# Mutations in a minibinder against putative UspA6

The target is putative UspA6 from Desulfatiglans.

Target sequence: MKQIKRILVAVDLSSYAAPTLDYAALIAAGMKAGLTVVHVINQRDIEAVEKVSKLTETFRVETYLEQEKAERRTAIERMLAGTGHGGVETKILLKTGVPFLEILEAVEAEKADLVVMNTKGRSNLSSVIFGSTAEKMFRKCPVPLLSIRGFETI

Starting binder: GRVTFILQPKKDDPDWASDVLQILRAILKAAGYRFTKRSVAKLKALIAILQAAHDNGDDNVDGINIDGDLYVEADEDFYTFYLHFDLDEDN

Predicted starting complex, target first:
């Protein structure tokens, strides 16, 4: 029987990121699986920053990206610490690009057995209003996909 | 409150049923304490139904529905498990 050993959780650092990481860490602990957290800095945001950098010689895109990666890594680390599952082997990947493409590449590279992500879509409109990343993941993910959505927030 | 899980395996993956059962059992064991007793009972029932189907070599799980809260739909390529859990607020 095949055993799930690597869970990849994709987070967008929205208000849904913390509960998604919490459930992913809980499930990983219960399965004795490793956890890879993937976050993608959207290429659109990088392109917007590049336009600003051309207006001034004192602004460097590379420095901006390094600072953004450091801040987002820290935010993810803080959320993971809040789950209370520090015993789970955890890896954090900060990527840049088109989110669904980078997530799918990470699934292959990390040999993930399960992908966990949140959705922001309106569930009562069937699947018409998924974010574009979620829609593409539902159609293209090569391993089981578990999406998580809360109906109430604190 | 509620949490919704949507689990989507590919129908042509020979491991899809084993994977689903592993994931559902992990949700039950690791996160079940957060759910109402009624939601836990429904999840246990779904696992039992899927385990029995798997043991009998019955690959068609389309249409399983437990009170509109845990249900399965199918298309050409996927089974989609909709899993709505009521949260035990511990008030």
């Amino acid at each position: 029987m095949k055993q799930i050993k690597r869970i990849l959780v994709a987070v967008d650092l929205s208000s849904y990121a913390a509960p998604t990481l919490d459930y992913a860490a809980l499930i990983a602990a219960g399965m004795k699986a490793g956890l890879t957290v993937v976050h993608v800095i959207n290429q659109r945001d990088i392109e917007a920053v590049e336009k600003v950098s051309k207006l001034t010689e004192t602004f460097r895109v590379e420095t901006y990206l390094e600072q953004e990666k450091a801040e987002r890594r820290t935010a993810i680390e803080r959320m993971l610490a809040g789950t209370g599952h520090g015993g789970v082997e955890t890896k954090i990947l900060l990527k840049t690009g088109v989110p669904f493409l980078e997530i799918l590449e990470a699934v292959e590279a990390e040999k993930a057995d399960l992908v966990v992500m949140n959705t922001k879509g309106r569930s009562n409109l069937s699947s018409v209003i998924f974010g574009s990343t979620a829609e593409k993941m539902f159609r293209k993910c090569p391993v089981p996909l578990l999406s998580i959505r809360g109906f109430e927030t604190i | 409150g509620r949490v919704t899980f949507i689990l989507q395996p590919k129908k042509d993956d020979p491991d899809w049923a084993s994977d689903v059962l592993q994931i559902l059992r992990a949700i039950l064991k690791a996160a079940g304490y957060r759910f109402t007793k009624r939601s836990v009972a429904k999840l246990k029932a779904l696992i039992a139904i899927l385990q029995a189907a798997h043991d009998n070599g019955d690959d068609n799980v389309d249409g399983i529905n437990i009170d509109g809260d845990l249900y399965v739909e199918a298309d050409e390529d996927f089974y989609t498990f909709y899993l709505h859990f009521d949260l035990d607020e511990d008030n």

All structures and binding outcomes here come from computational prediction, not measurement.

## The first strand and first helix

Design 1 introduces G1→A, Q8→N and R34→H into the starting binder, the initial template. G1 has no steady partner, strand residue Q8 packs against target F138 and pairs backbones with target L145, and helix residue R34 forms a salt bridge with target D22 while touching target Y23. Upon these mutations, the complex is predicted to form far less readily. N8 keeps its partners, but H34 only grazes target L26, and the salt bridge from binder D19 to target K2 also disappears. Lost charge pairing is a plausible cause, though the mutations are not separated here.

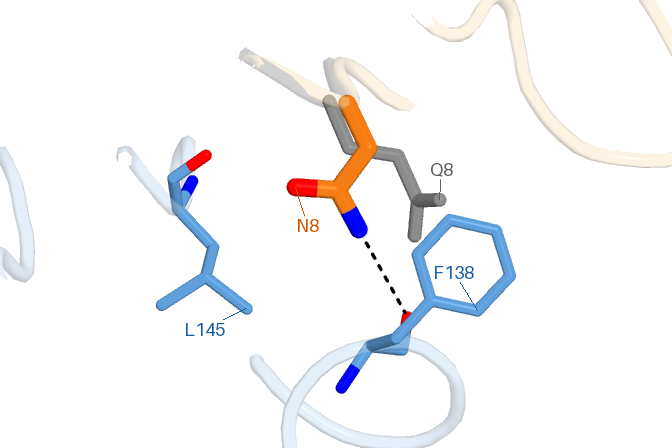
Q8→N beside target F138 and L145, with the old side chain gray, the new one orange and target residues blue. Each close-up shows one of several predicted models, with close polar atoms joined by dashes; the text follows the consensus of the predictions, so the two can differ.

Design 2 combines V3→W, F5→S and Q22→D. On the strand, V3 touches target Y23, and F5 lies against target Y23, L146 and I148. On the helix, Q22 hydrogen-bonds to the backbone of target K2 and I4. Under these mutations, predicted binding is far worse. No reliable bound structure emerges, so the loss of the F5 ring, crowding by tryptophan and disrupted hydrogen bonding all remain possible causes.

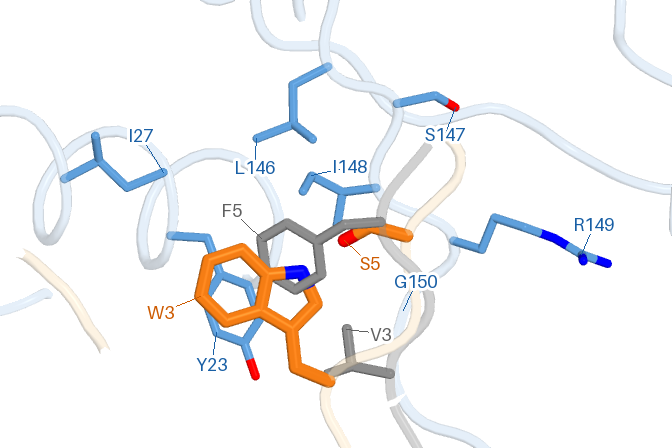
F5→S and V3→W with target Y23, L146 and I148.

Design 3 makes G1→A alone, at the binder's N-terminus, where glycine has no steady target contact. Carrying this mutation, the binder is predicted to bind worse than the template. A1 brushes target F151 and T153, which does not explain the decline. The mutation may therefore account for part of the loss in design 1.

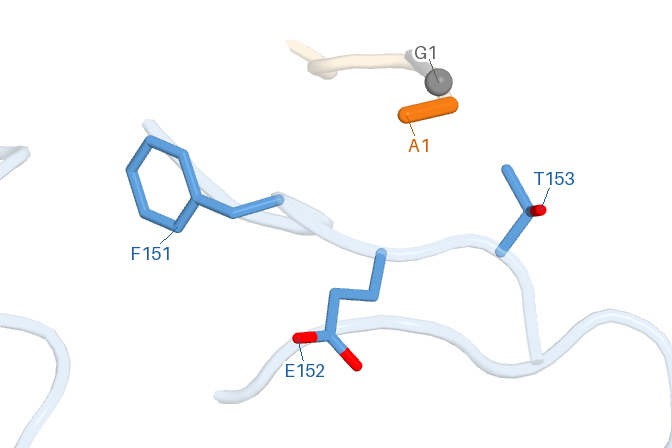
G1→A near target F151, E152 and T153.

## Side chains around target L146

Design 4 makes L7→F at a strand position resting on target L146. If the binder is mutated this way, it is expected to bind less strongly. F7 spreads across target P144, L145 and L146, but neighboring binder Q8 loses its backbone hydrogen bond to target L145. The larger ring probably disturbs strand pairing more than its extra packing can repay.

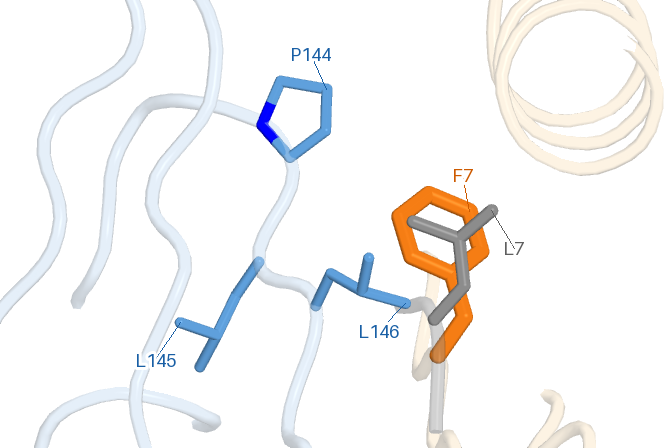
L7→F beside target P144, L145 and L146.

Design 5 makes I23→M on the helix, where isoleucine packs against target I4 and L114. Upon this mutation, the modelled complex forms far less readily. M23 keeps target L114 but trades target I4 for L146. Binder Q8 loses its backbone bond to target L145, and binder D15 and D19 lose interactions with target K2. The compact, branched isoleucine may seat the helix in a way that flexible methionine cannot.

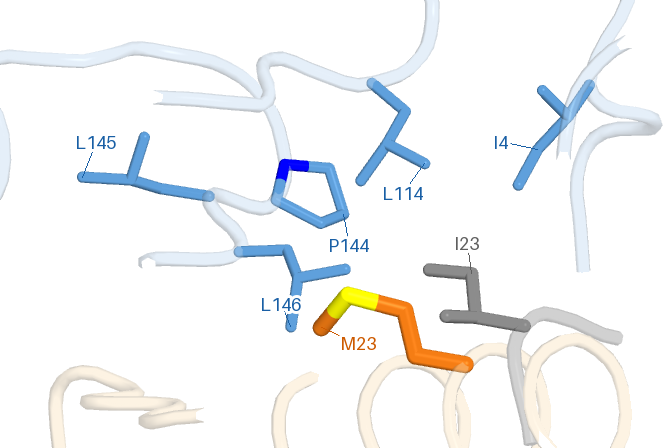
I23→M among target I4, L114, P144 and L146.

## Contacts near the target's termini

Design 6 makes T4→S. This strand threonine pairs backbones with target R149 and leans on target F151. Under this mutation, computed binding is worse. Serine preserves the pairing but loses the F151 contact, and binder Q8 again loses its bond to target L145. Threonine's methyl group and greater preference for strands may help steady this template.

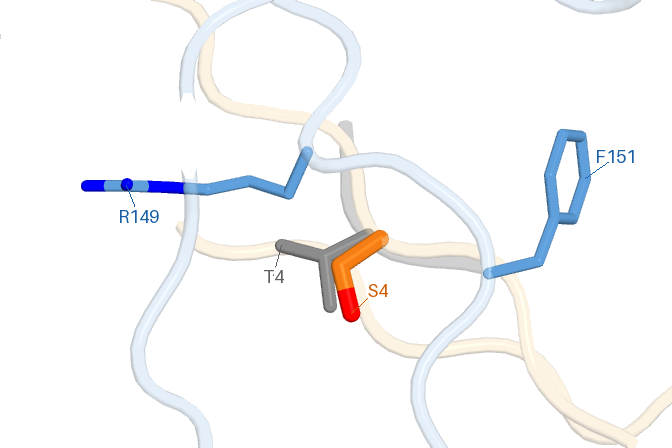
T4→S beside target R149 and F151.

Design 7 makes Q22→R, replacing the helix glutamine that packs against target I4 and hydrogen-bonds to the backbone of target K2 and I4. Carrying arginine, the binder is predicted to bind worse than the template. R22 lies along target M1, K2 and I4 but no longer hydrogen-bonds to I4. The binder also loses the D19 salt bridge and Q8 backbone bond. Glutamine's amide both donates and accepts hydrogen bonds, which likely suits this backbone better than a side chain that only donates.

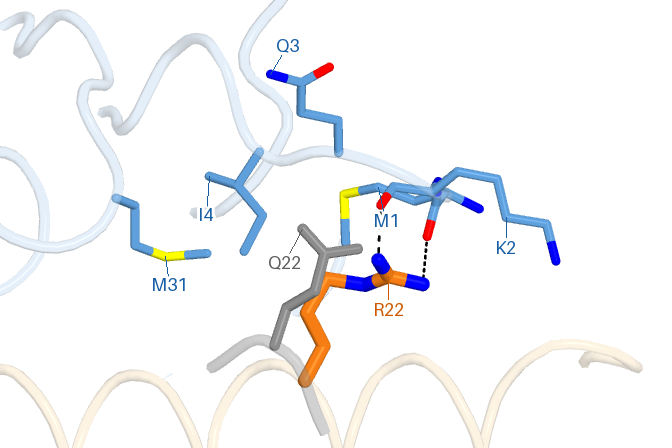
Q22→R with target M1, K2, Q3 and I4.

## The target helix from Y23 to G30

Design 8 makes I27→P within the binder's helix, where the isoleucine meets the target's own I27. With proline here, the binder is expected to bind far less strongly. The prediction cannot place it confidently on the target. Proline lacks a backbone amide hydrogen, so it probably distorts the helix as well as removing hydrophobic packing.

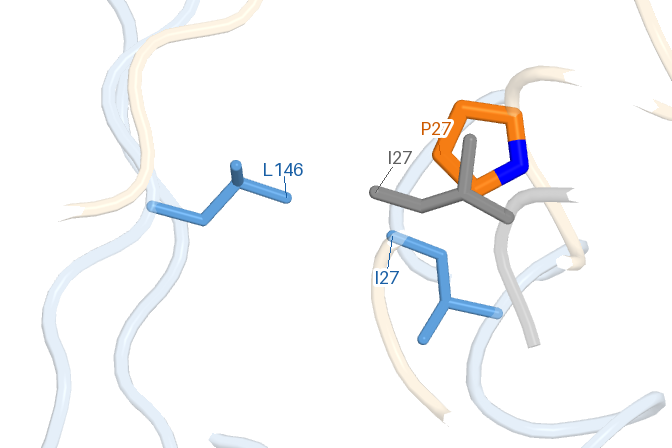
Binder I27→P beside target I27 and L146.

Design 9 makes A30→G, still on the starting binder, removing a helix methyl group that touches target L26. Upon this mutation, the complex is predicted to form more readily, and this design becomes the template. Binder G30 only skims target L26 and G30, but binder K29 now meets target G30, while binder A31 and Y33 reach target L26. Removing the side chain seems to let the helices settle closer, outweighing glycine's usual cost in a helix.

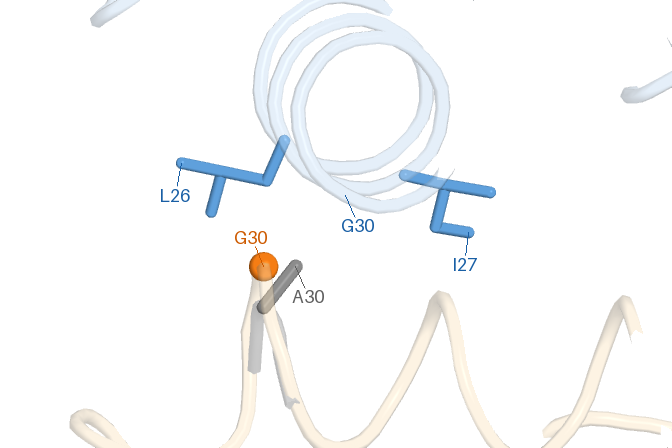
Binder A30→G facing target L26, I27 and G30.

Design 10 adds V3→S to the new template, in which this strand valine packs against target Y23 and F151. Under this mutation, predicted binding is far worse. S3 still touches target Y23 and gains a hydrogen bond to it, but loses target F151, and binder R34 no longer rests on target Y23. A polar bond appears a poor substitute for nonpolar packing against these aromatic rings.

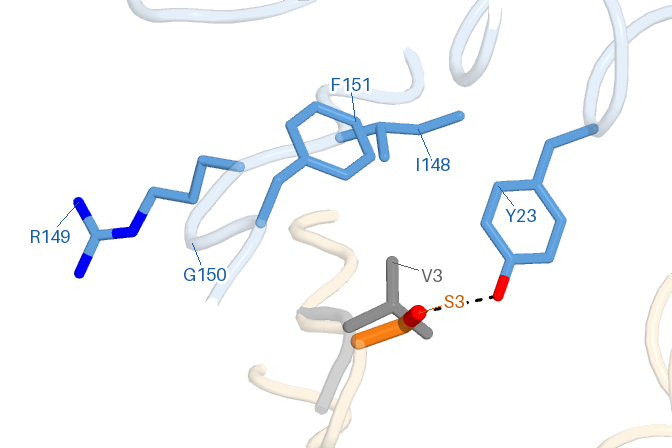
V3→S near target Y23, I148 and F151.

## The patch around target K2, I4 and P144

Design 11 combines P9→I, D19→L and L83→M. In the current template, helix residue D19 touches only target P144, while P9 on the first strand and L83 on the fourth have no steady partners. Carrying these mutations, the binder is predicted to bind better than the template, and all three pass into the new template alongside A30→G. I9 reaches target P144, L19 covers target K2, I4 and P144, and binder I23 also gains target P144. M83 stays off the interface. A larger hydrophobic cluster is the likely benefit, though no single mutation can be credited.

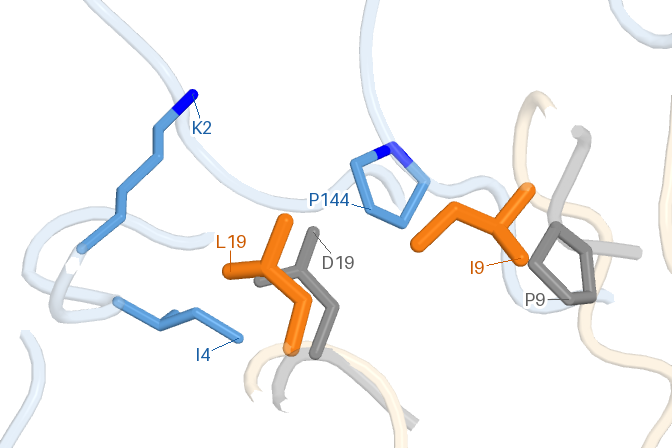
D19→L and P9→I around target K2, I4 and P144.

Design 12 makes D15→L at a loop position lying against target K2. If the binder takes this mutation, it is expected to bind about as strongly, and the template is retained. L15 also touches target K2, while binder L19 loses that contact. This suggests that a negative charge is dispensable here and that leucine merely redistributes the packing.

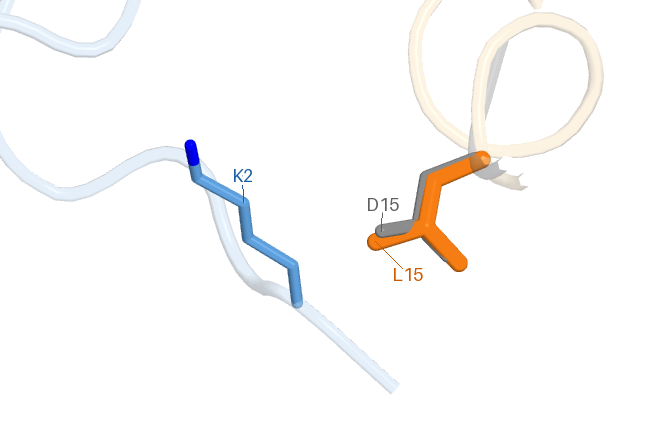
D15→L beside target K2.

Design 13 combines V3→D, I9→D and Q22→R. V3 contacts target Y23 and F151, I9 rests on target P144, and Q22 bonds to the backbone of target K2 and I4. Upon these mutations, the modelled complex forms less readily. D3 hydrogen-bonds to target Y23 but loses F151, D9 sets a charge against nonpolar target P144, and R22 keeps only the bond to target K2. The changes at positions 3 and 22 echo designs 10 and 7, but each mutation's share is unresolved.

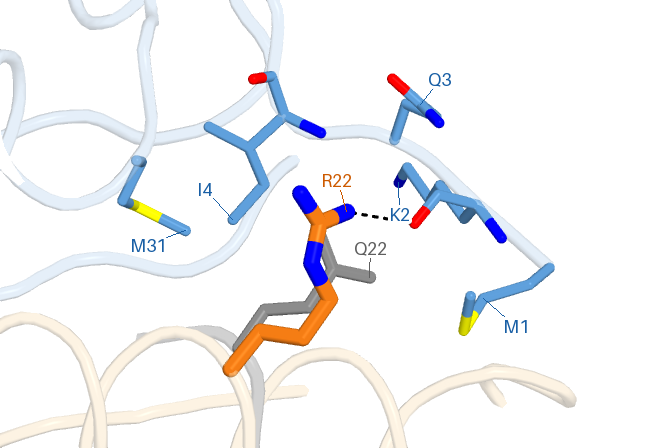
Q22→R with target K2, Q3, I4 and M31.

## Along the paired strands

Design 14 combines R2→K, T4→S and K10→S on the first strand. R2 grazes target G150, T4 pairs with and packs against target R149, and K10 brushes target C141 and P142. Under these mutations, computed binding is essentially unaffected, and none is kept. Binder K2 makes only glancing contacts, S10 has no steady partner, and S4 preserves the backbone bond. Serine may cost less than in design 6 because T4 no longer packs against target F151 in this template, or the other mutations may compensate.

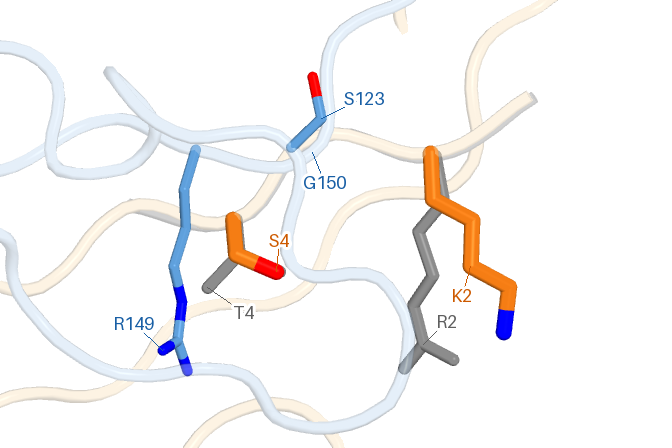
T4→S and R2→K near target S123, R149 and G150.

Design 15 combines I6→T, Q8→F and E89→D. I6 pairs backbones with target S147, Q8 pairs with target L145 and touches target F138, and loop residue E89 lies off the interface. Carrying these mutations, the binder is predicted to bind like the template, which stays in place. The backbone bonds survive, F8 adds packing against target L145, and D89 remains unengaged. Pairing appears to matter more than side-chain identity at positions 6 and 8.

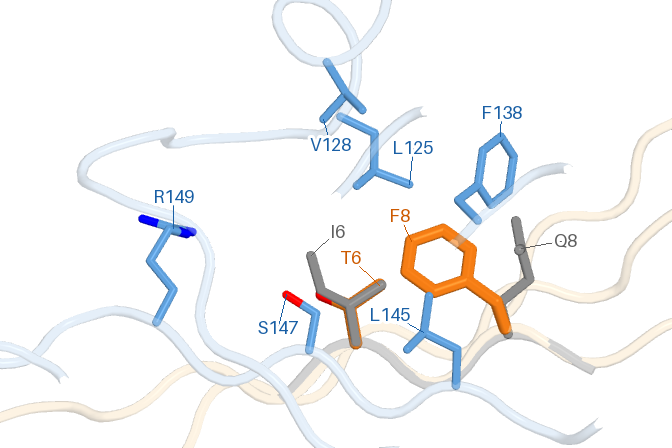
Q8→F and I6→T with target F138, L145 and S147.

Design 16 isolates I6→T, at a position whose only steady contact is the backbone bond to target S147. With this mutation alone, the binder is expected to bind about as strongly, and the template is unchanged. T6 keeps the bond, probably because threonine is, like isoleucine, β-branched and well suited to a strand.

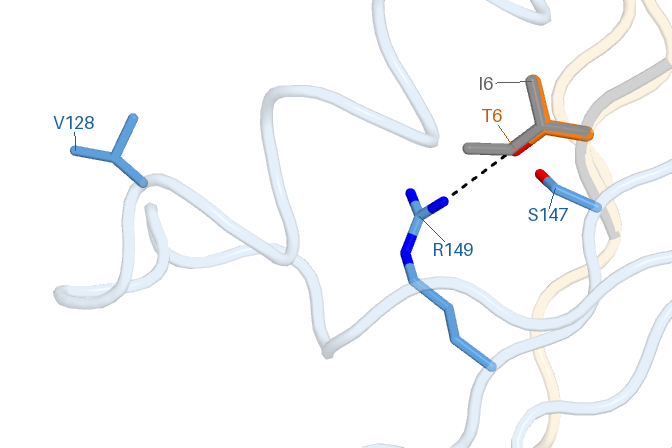
I6→T near target V128, S147 and R149.

Design 17 combines R2→Y, E73→R and E89→R. R2 lightly touches target G150, while E73 on the third strand and E89 in a loop have no steady partners. Upon these mutations, the complex is predicted to form about as readily, and none is adopted. Y2 packs against target E152 with no evident net benefit. Neither new arginine engages the target, which may explain why the charge reversals are tolerated.

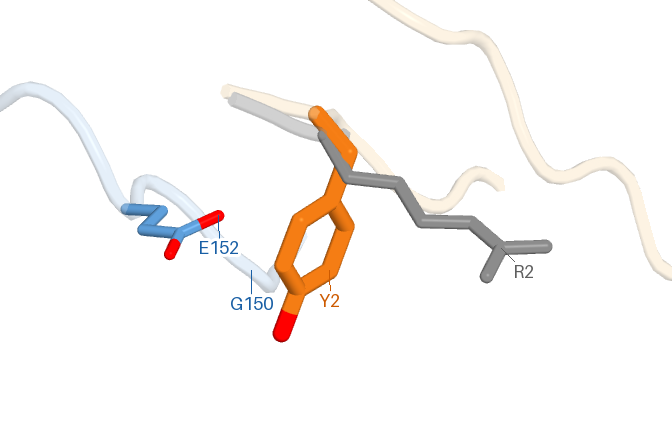
R2→Y beside target G150 and E152.

## The whole interface

The best design overall is design 11, carrying P9→I, D19→L, A30→G and L83→M. Its interface is modelled with confidence, and it is predicted to bind far better than the starting binder.

Final binder: GRVTFILQIKKDDPDWASLVLQILRAILKGAGYRFTKRSVAKLKALIAILQAAHDNGDDNVDGINIDGDLYVEADEDFYTFYMHFDLDEDN

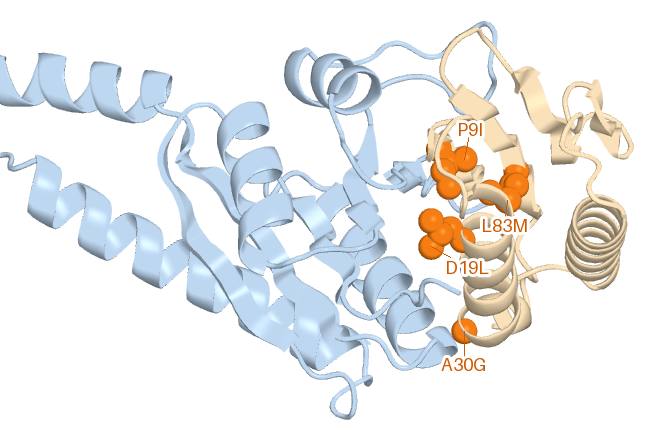
The final complex, with the target pale blue, the binder pale orange and side chains that differ from the start as orange spheres.

The predictions favor a binder strand whose positions 4, 6 and 8 pair backbones with target R149, S147 and L145. Nonpolar side chains support that pairing: valine at 3 against target Y23 and F151, leucine in preference to phenylalanine at 7, and probably the aromatic F5, which is never varied alone. Threonine is the safer choice at 4, and glycine at 1. Binder positions 2, 6, 8, 10 and 15 tolerate some substitutions without gain.

On the binder's helix, the predictions favor glutamine at 22 for the backbone of target K2 and I4, isoleucines at 23 and 27, and glycine at 30, where the helices approach closely. Hydrophobic residues at 9 and 19 around target P144, and arginine at 34 opposite target D22, also look favorable, though that evidence comes from combined mutations. The changes to avoid are polar residues at 3, arginine at 22, methionine at 23, proline within the helix, and added packing that comes at the expense of strand pairing.